Nanobody design against an archaeal Sm domain protein

A tryptophan, the only one in its chain, sits on a strand of the binding site of our target, an Sm domain-containing protein from unclassified Theionarchaea. Every structure here, and every gain, loss or tie, is a computational estimate rather than a measurement.

Target sequence: MSRLTIAKLQEYTEHHISVLVEGGEVFTGKLKEFDDNVLVLDDIVDSRGNKGKELLVSFSNVLWVVLED

Starting nanobody: QVQLVESGGGLVQAGGSLRLSCAASGSISSINIMGWYRQAPGKERELVAAIQTKGGSAYYADSVKGRFTISRDNAKNTVYLQMNSLKPEDTAVYYCAALSSRERWFYWGQGTQVTVSS

Folding the sequences together gives this model.
């Protein structure tokens, strides 16, 4: 993961972000932490209205991370 | 507090084109992603195309790449789906959707029918 990507994600820790993954799933969640391989999100809401407490998302599956503001 | 109104659906022969529109109104400043889902009879709703409201980056499902184009008119808060080279498999109700990550909510339109005859 590039230094620019790491720095940008660190700025958005504890913010709600939107994610699009391979296969066309879109959801929002609060960015809790991340490493080189995964994002850890909580407060998840998906397109079907399902709610979740925590989701680990592999970066290899991520097409978009949409940061607010 | 966001309303989405779709238009532009109809009956078209295979190989034809249609352009769908989705006008957004209400508290739209927090919308990060807009897009189109479709649902054919007996199938689950699937994402067809999406566009980021900032910067305009677009996503397309593999089944429509090269045939469909999503675009947005920021001044009118309207998203378009240009559908070319239509196939019977594209027959579905098409729903406009908008996502606010700040409000943690997906907004949906009522849907517009697209029917492609062979």
């Amino acid at each position: 993961m590039s230094r620019l990507t790491i720095a940008k994600l660190q700025e958005y820790t504890e913010h709600h972000i939107s994610v699009l993954v391979e296969g066309g799933e879109v959801f929002t969640g609060k960015l809790k932490e991340f490493d080189d391989n995964v994002l850890v999100l909580d407060d998840i809401v998906d397109s079907r209205g399902n709610k979740g407490k925590e989701l680990l998302v592999s970066f290899s599956n991520v097409l978009w991370v949409v940061l607010e503001d | 507090q966001v309303q989405l109104v779709e238009s532009g659906g109809g009956l078209v022969q295979a190989g034809g084109s249609l352009r769908l529109s989705c006008a957004a109104s209400g508290s739209i400043s927090s919308i990060n992603i807009m897009g189109w889902y479709r649902q054919a009879p007996g199938k689950e709703r699937e994402l067809v195309a999406a566009i980021q409201t900032k910067g305009g980056s677009a996503y397309y499902a593999d089944s429509v790449k090269g045939r469909f184009t999503i675009s947005r008119d920021n001044a009118k808060n309207t998203v378009y789906l240009q559908m070319n080279s239509l196939k019977p498999e594209d027959t579905a109700v098409y729903y406009c959707a908008a996502l606010s990550s700040r409000e943690r909510w997906f907004y949906w339109g009522q849907g517009t029918q697209v029917t492609v005859s062979s």

Numbering is sequential along each chain, with no antibody scheme applied. In the starting model, that tryptophan, W64, meets the binder's CDR1 and CDR2 loops, while CDR3 lies across target H16, V26 and V45. Each mutant is made from and compared with the template, the best design so far. All replacements are in the binder.

What does I51N/Q52D/L99S/R104D do in CDR2 and CDR3? Prediction: the calculation strongly disfavors it. No reliable pose emerges. In the template, Q52 rests on target W64 and V66, L99 on T28, and R104 hydrogen-bonds to the backbone of D43. An aspartate near acidic D43 may be repelled, but no replacement can be singled out.

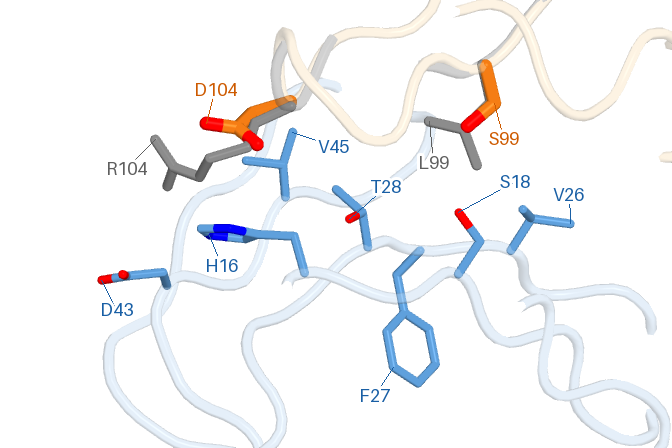
R104D and L99S laid onto the template's pose near target T28, D43 and V45, with old side chains gray, new ones orange and target residues blue. Throughout, dashed lines are the polar contacts of just the one model drawn; a bond that most other predictions lack is treated as absent in the text.

How does N32M/A50V/Y59F/R102S fare across all three loops? Prediction: it comes out far behind. Its placement is uncertain. Binder N32 and R102 only graze the target, whereas A50 touches W64 and Y59 covers L20, G24, L63 and W64, making those two the likelier suspects.

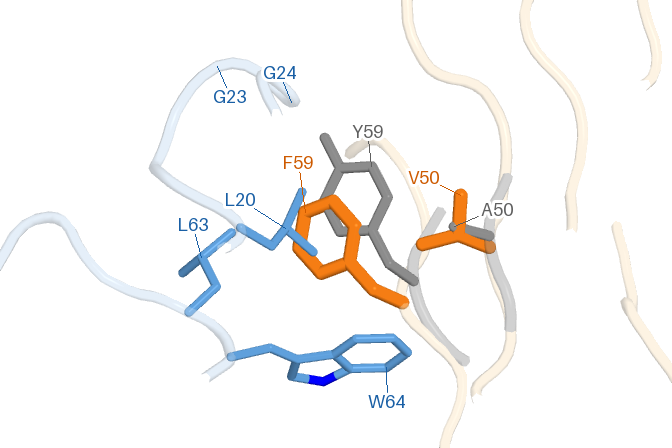
Y59F and A50V beside target L20, G24 and W64.

What about L99W/R102Y/R104P/F106L, all in CDR3? Prediction: this mutant is heavily disfavored. It cannot be docked with confidence. Proline lacks the reach and hydrogen-bond donors of R104, and leucine removes the F106 ring from target V26, F27 and V45 through S47; either could matter.

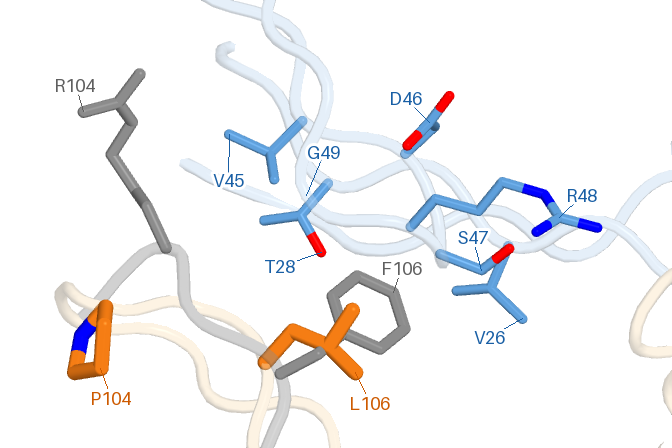
F106L and R104P near target V26, V45 and S47.

What happens with F106Y alone? Prediction: it falls behind the template. The pose becomes unreliable, although only a hydroxyl is added. That polar group may sit poorly by target V26 and V45, at least in this template.

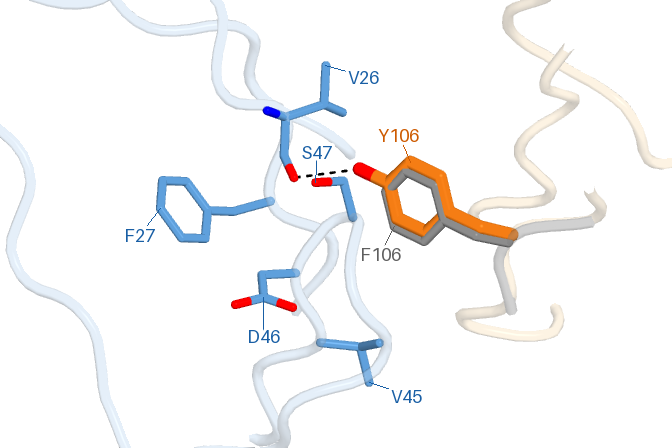
F106Y by target V26, F27 and V45.

Where does S57N/A58S/R104N/F106S land? Prediction: far behind. No trustworthy complex forms. Binder positions 57 and 58 merely brush target W64, so shortening two large CDR3 contact residues is the more plausible cause.

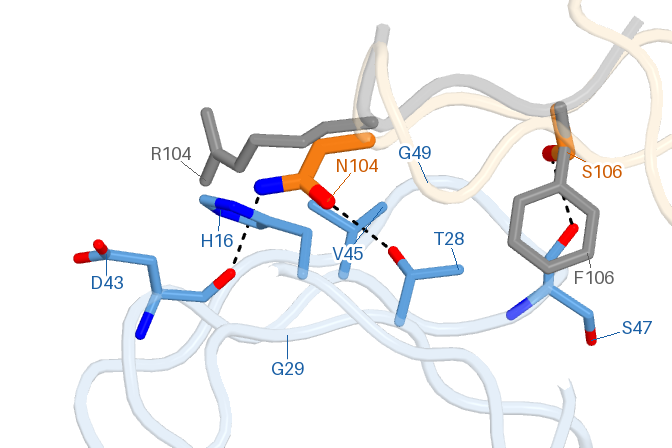
R104N and F106S near target H16, D43, V45 and S47.

What does S101N do in CDR3? Prediction: the calculation favors it. Asparagine keeps serine's packing on target H16 and I17, and adds hydrogen bonds to S18 and to the backbones of S18, V66 and E68. Its amide seems to reach partners that serine cannot. This mutant becomes the template.

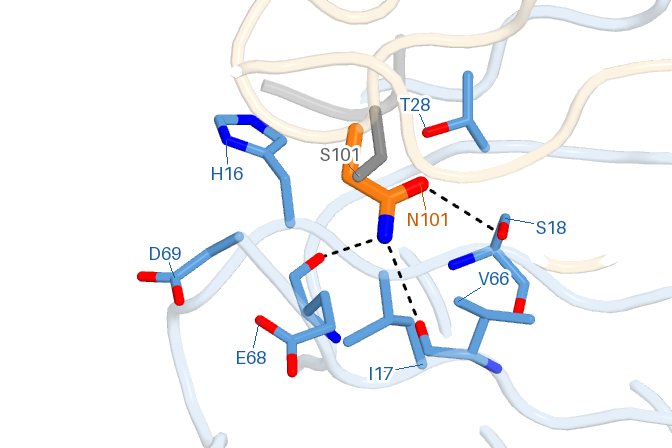
S101N among target H16, S18, V66 and E68.

And A50N, in CDR2? Prediction: it comes out behind by a wide margin. Position 50 still touches target W64. Elsewhere, binder Y37 loses target S47 and binder F106 loses V45, while binder W108 gains a hydrogen bond to the S47 backbone. A larger, polar group against the tryptophan may shift the whole nanobody.

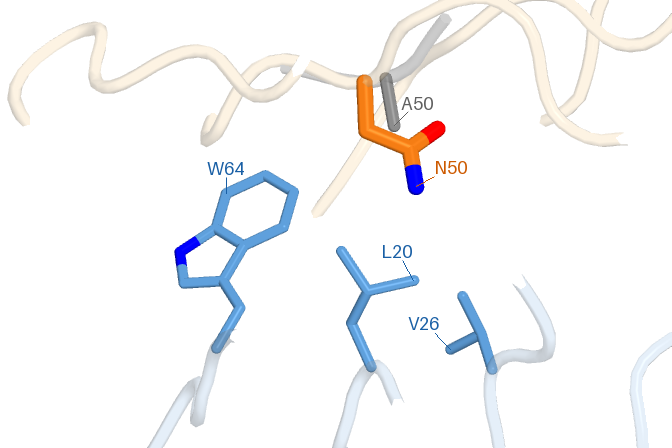
A50N near target L20, V26 and W64.

How does I33S/I51G/N101W/R102L compare? Prediction: it is strongly disfavored. The model finds no convincing pose. Serine removes the hydrophobic bulk of I33 from target W64 and V66, and tryptophan replaces the hydrogen-bonding amide at 101, but their effects cannot be separated.

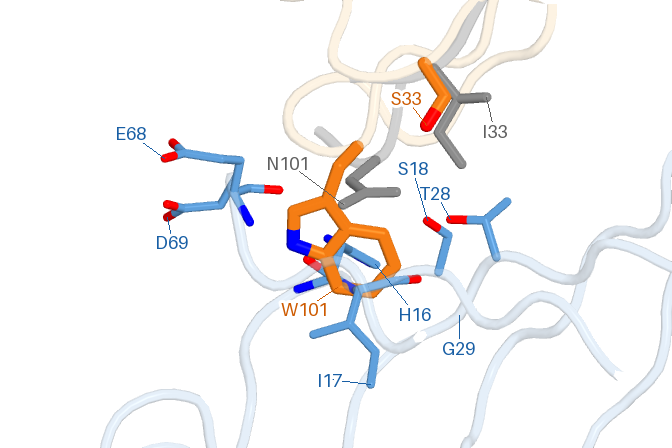
N101W and I33S laid onto the template's pose near target H16, S18 and E68.

What follows from N101V? Prediction: it comes out ahead. Asparagine's hydrogen bonds go, but valine packs on target V66, L67 and E68 as well as H16 and I17, and the backbones of binder V101 and R102 hydrogen-bond to H16. A compact, branched side chain apparently seats the loop well enough to offset the loss of binder L99's contact with T28 and F106's with V45. V101 joins the template.

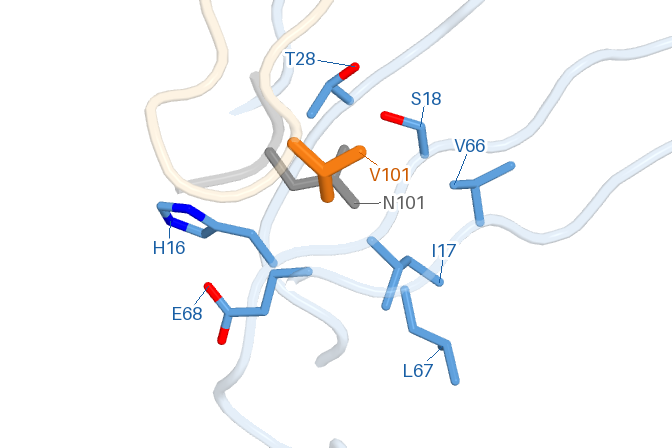
N101V among target H16, I17, V66 and L67.

What is the effect of I33K in CDR1? Prediction: the calculation disfavors it sharply. No dependable pose remains. Isoleucine lies against target W64 and V66, a nonpolar patch that would probably compensate poorly for burying lysine's charge.

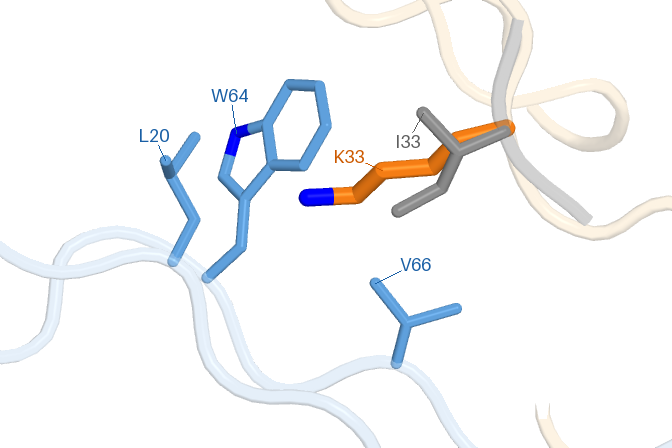
I33K laid onto the template's pose by target W64 and V66.

How does V101F turn out? Prediction: it trails far behind. Of valine's partners, phenylalanine keeps only target E68, and the backbone hydrogen bonds from binder 101 and 102 to H16 vanish. The ring is probably too large to sit there, and a new salt bridge from binder R104 to target D43 does not make up the loss.

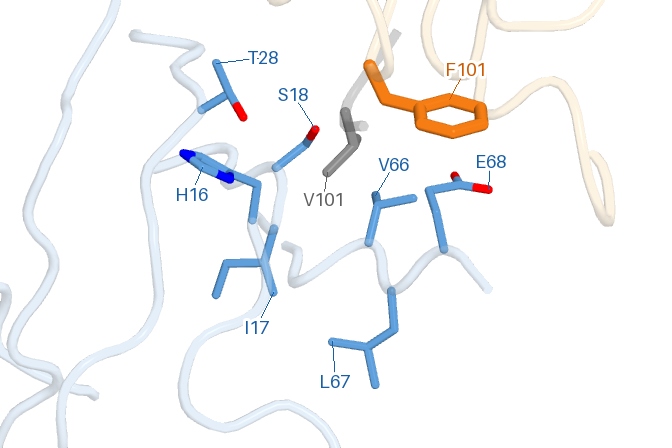
V101F near target H16, V66 and E68.

What does S57T change in CDR2? Prediction: it comes out about level. The added methyl turns a glancing touch on target W64 into packing, yet an extra contact need not bring a gain. The template keeps serine.

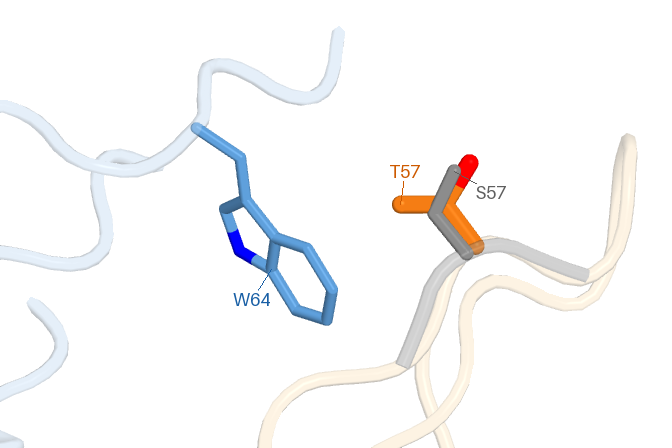
S57T beside target W64.

What about Y59Q, in the same loop? Prediction: it is disfavored by a large margin. The binder can no longer be placed reliably. Tyrosine spreads over target L20, G24, L63 and W64, a largely nonpolar surface that flexible, polar glutamine is unlikely to cover as well.

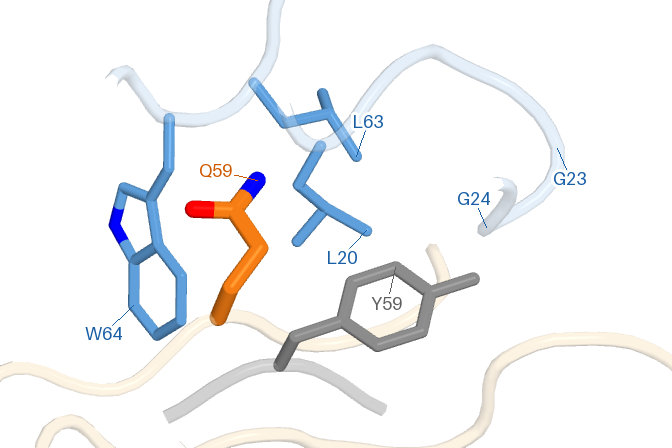
Y59Q by target L20, G24, L63 and W64.

How does I51Q/Y59F/R102L/F106Q perform? Prediction: it lands far behind. Its pose is unresolved. The mutant gives up the hydroxyl of Y59 and the ring of F106, which rests on target V26, D46 and S47. Y59F is not tested alone, so the hydroxyl's value stays open.

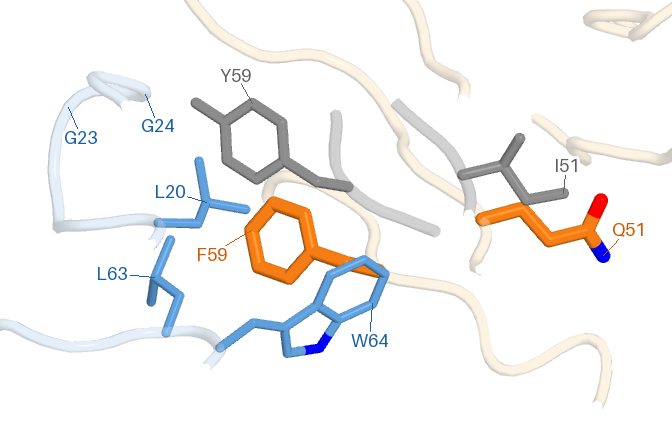
Y59F and I51Q near target L20, G24 and W64.

Where does K54R/S57N/A58T/F106Y come out? Prediction: ahead of the template. Binder K54 has no steady partner, whereas R54 forms a salt bridge with target D69. N57 packs on W64, T58 still only skims it, and Y106 keeps D46 and S47 but loses V26. The salt bridge is a tempting explanation, though nothing isolates it. F106Y, disfavored alone earlier, may suit the newer template or be carried by its companions. All four replacements are kept.

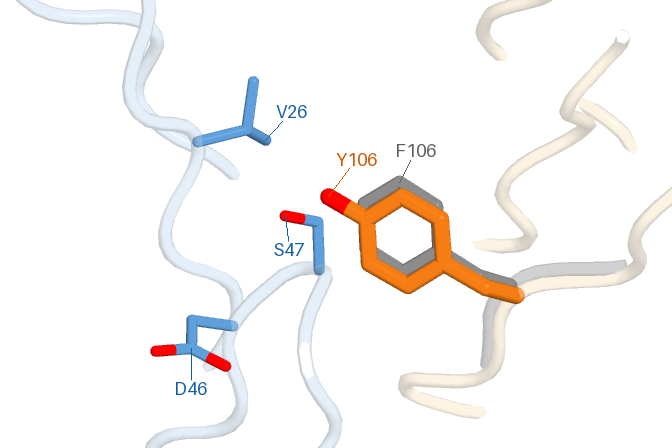
F106Y by target V26, D46 and S47.

What does R104W do in CDR3? Prediction: the calculation strongly disfavors it. Tryptophan still packs on target H16, T28, G29 and D43, but loses V45 and trades arginine's hydrogen bond to the D43 backbone for one to the T28 backbone. Arginine's flexible reach and positive charge beside D43 probably matter more than bulk.

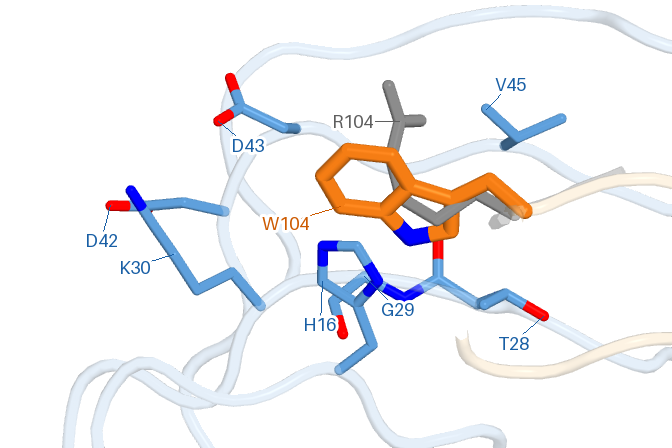
R104W among target H16, T28, D43 and V45.

And E103Y, next door? Prediction: the calculation is essentially indifferent. Both side chains scarcely reach target H16, which likely explains why swapping a charge for a ring matters so little. E103 stays.

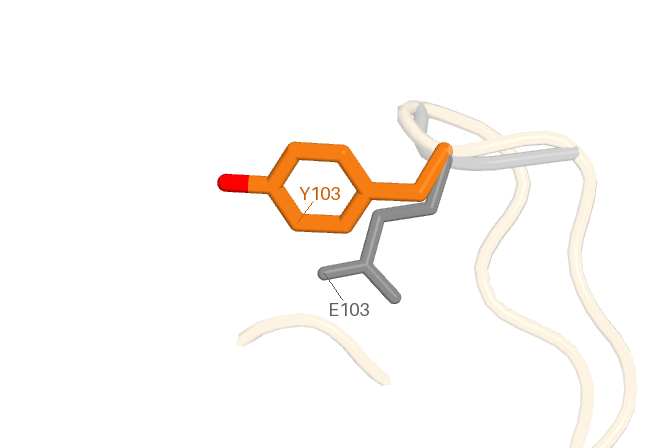
E103Y, with no target residue close enough to be drawn.

How does V101L fare? Prediction: it comes out far behind. No credible pose is found. Leucine is only one carbon larger than valine but branches farther out, so the space by target H16, I17 and V66 appears to select for shape as well as hydrophobicity.

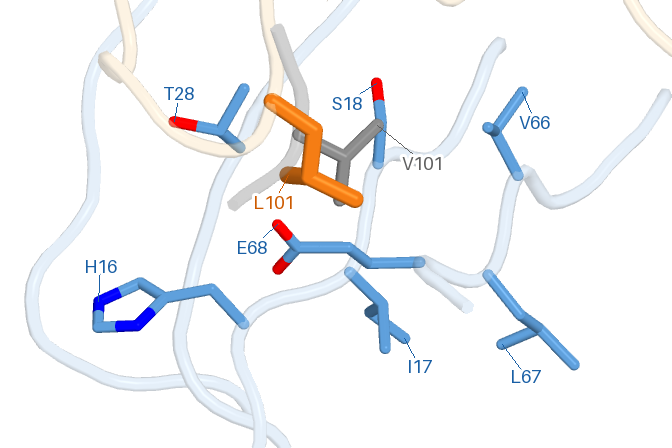
V101L among target H16, I17, V66 and L67.

What happens with Q52Y in CDR2? Prediction: it is disfavored. Tyrosine packs on target W64 and V66 just as glutamine does, so the contacts do not explain the drop. The template keeps Q52.

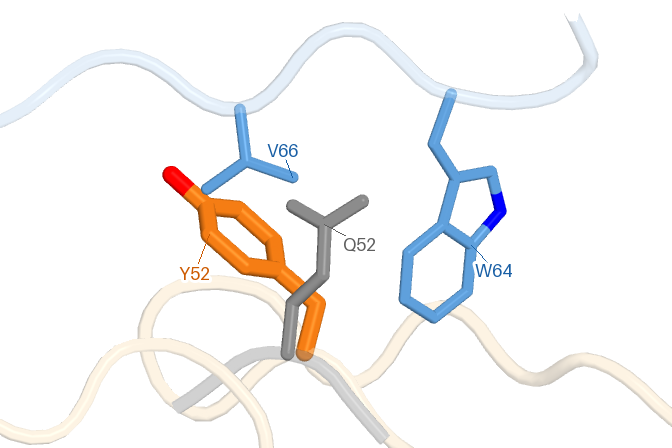
Q52Y beside target W64 and V66.

The best design carries K54R/S57N/A58T/S101V/F106Y. It comes out far ahead of the start in the prediction, with a confidently modelled interface.

Final nanobody: QVQLVESGGGLVQAGGSLRLSCAASGSISSINIMGWYRQAPGKERELVAAIQTRGGNTYYADSVKGRFTISRDNAKNTVYLQMNSLKPEDTAVYYCAALSVRERWYYWGQGTQVTVSS

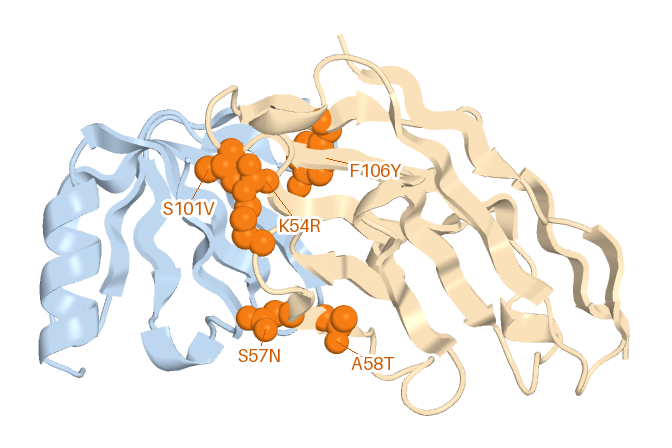
The whole final complex, with the target pale blue, the binder pale orange and side chains that differ from the start as orange spheres.

What, then, does this target want? Around its W64, the predictions favor hydrophobic I33, small A50, glutamine over tyrosine at 52, and the ring of Y59. In CDR3 they favor compact valine at 101, with the loop's backbone hydrogen-bonding to target H16, and arginine at 104 reaching D43. An aromatic residue at 106 lies on target D46 and S47, beside binder framework residues Y37 and W108. Binder R54 and E44 pair with target D69 and R48, though neither salt bridge is tested alone. Positions 57 and 103 tolerate the changes tried singly. The predictions argue against lysine at 33, asparagine at 50, glutamine at 59, leucine or phenylalanine at 101, tryptophan at 104, and changing several well-packed residues at once.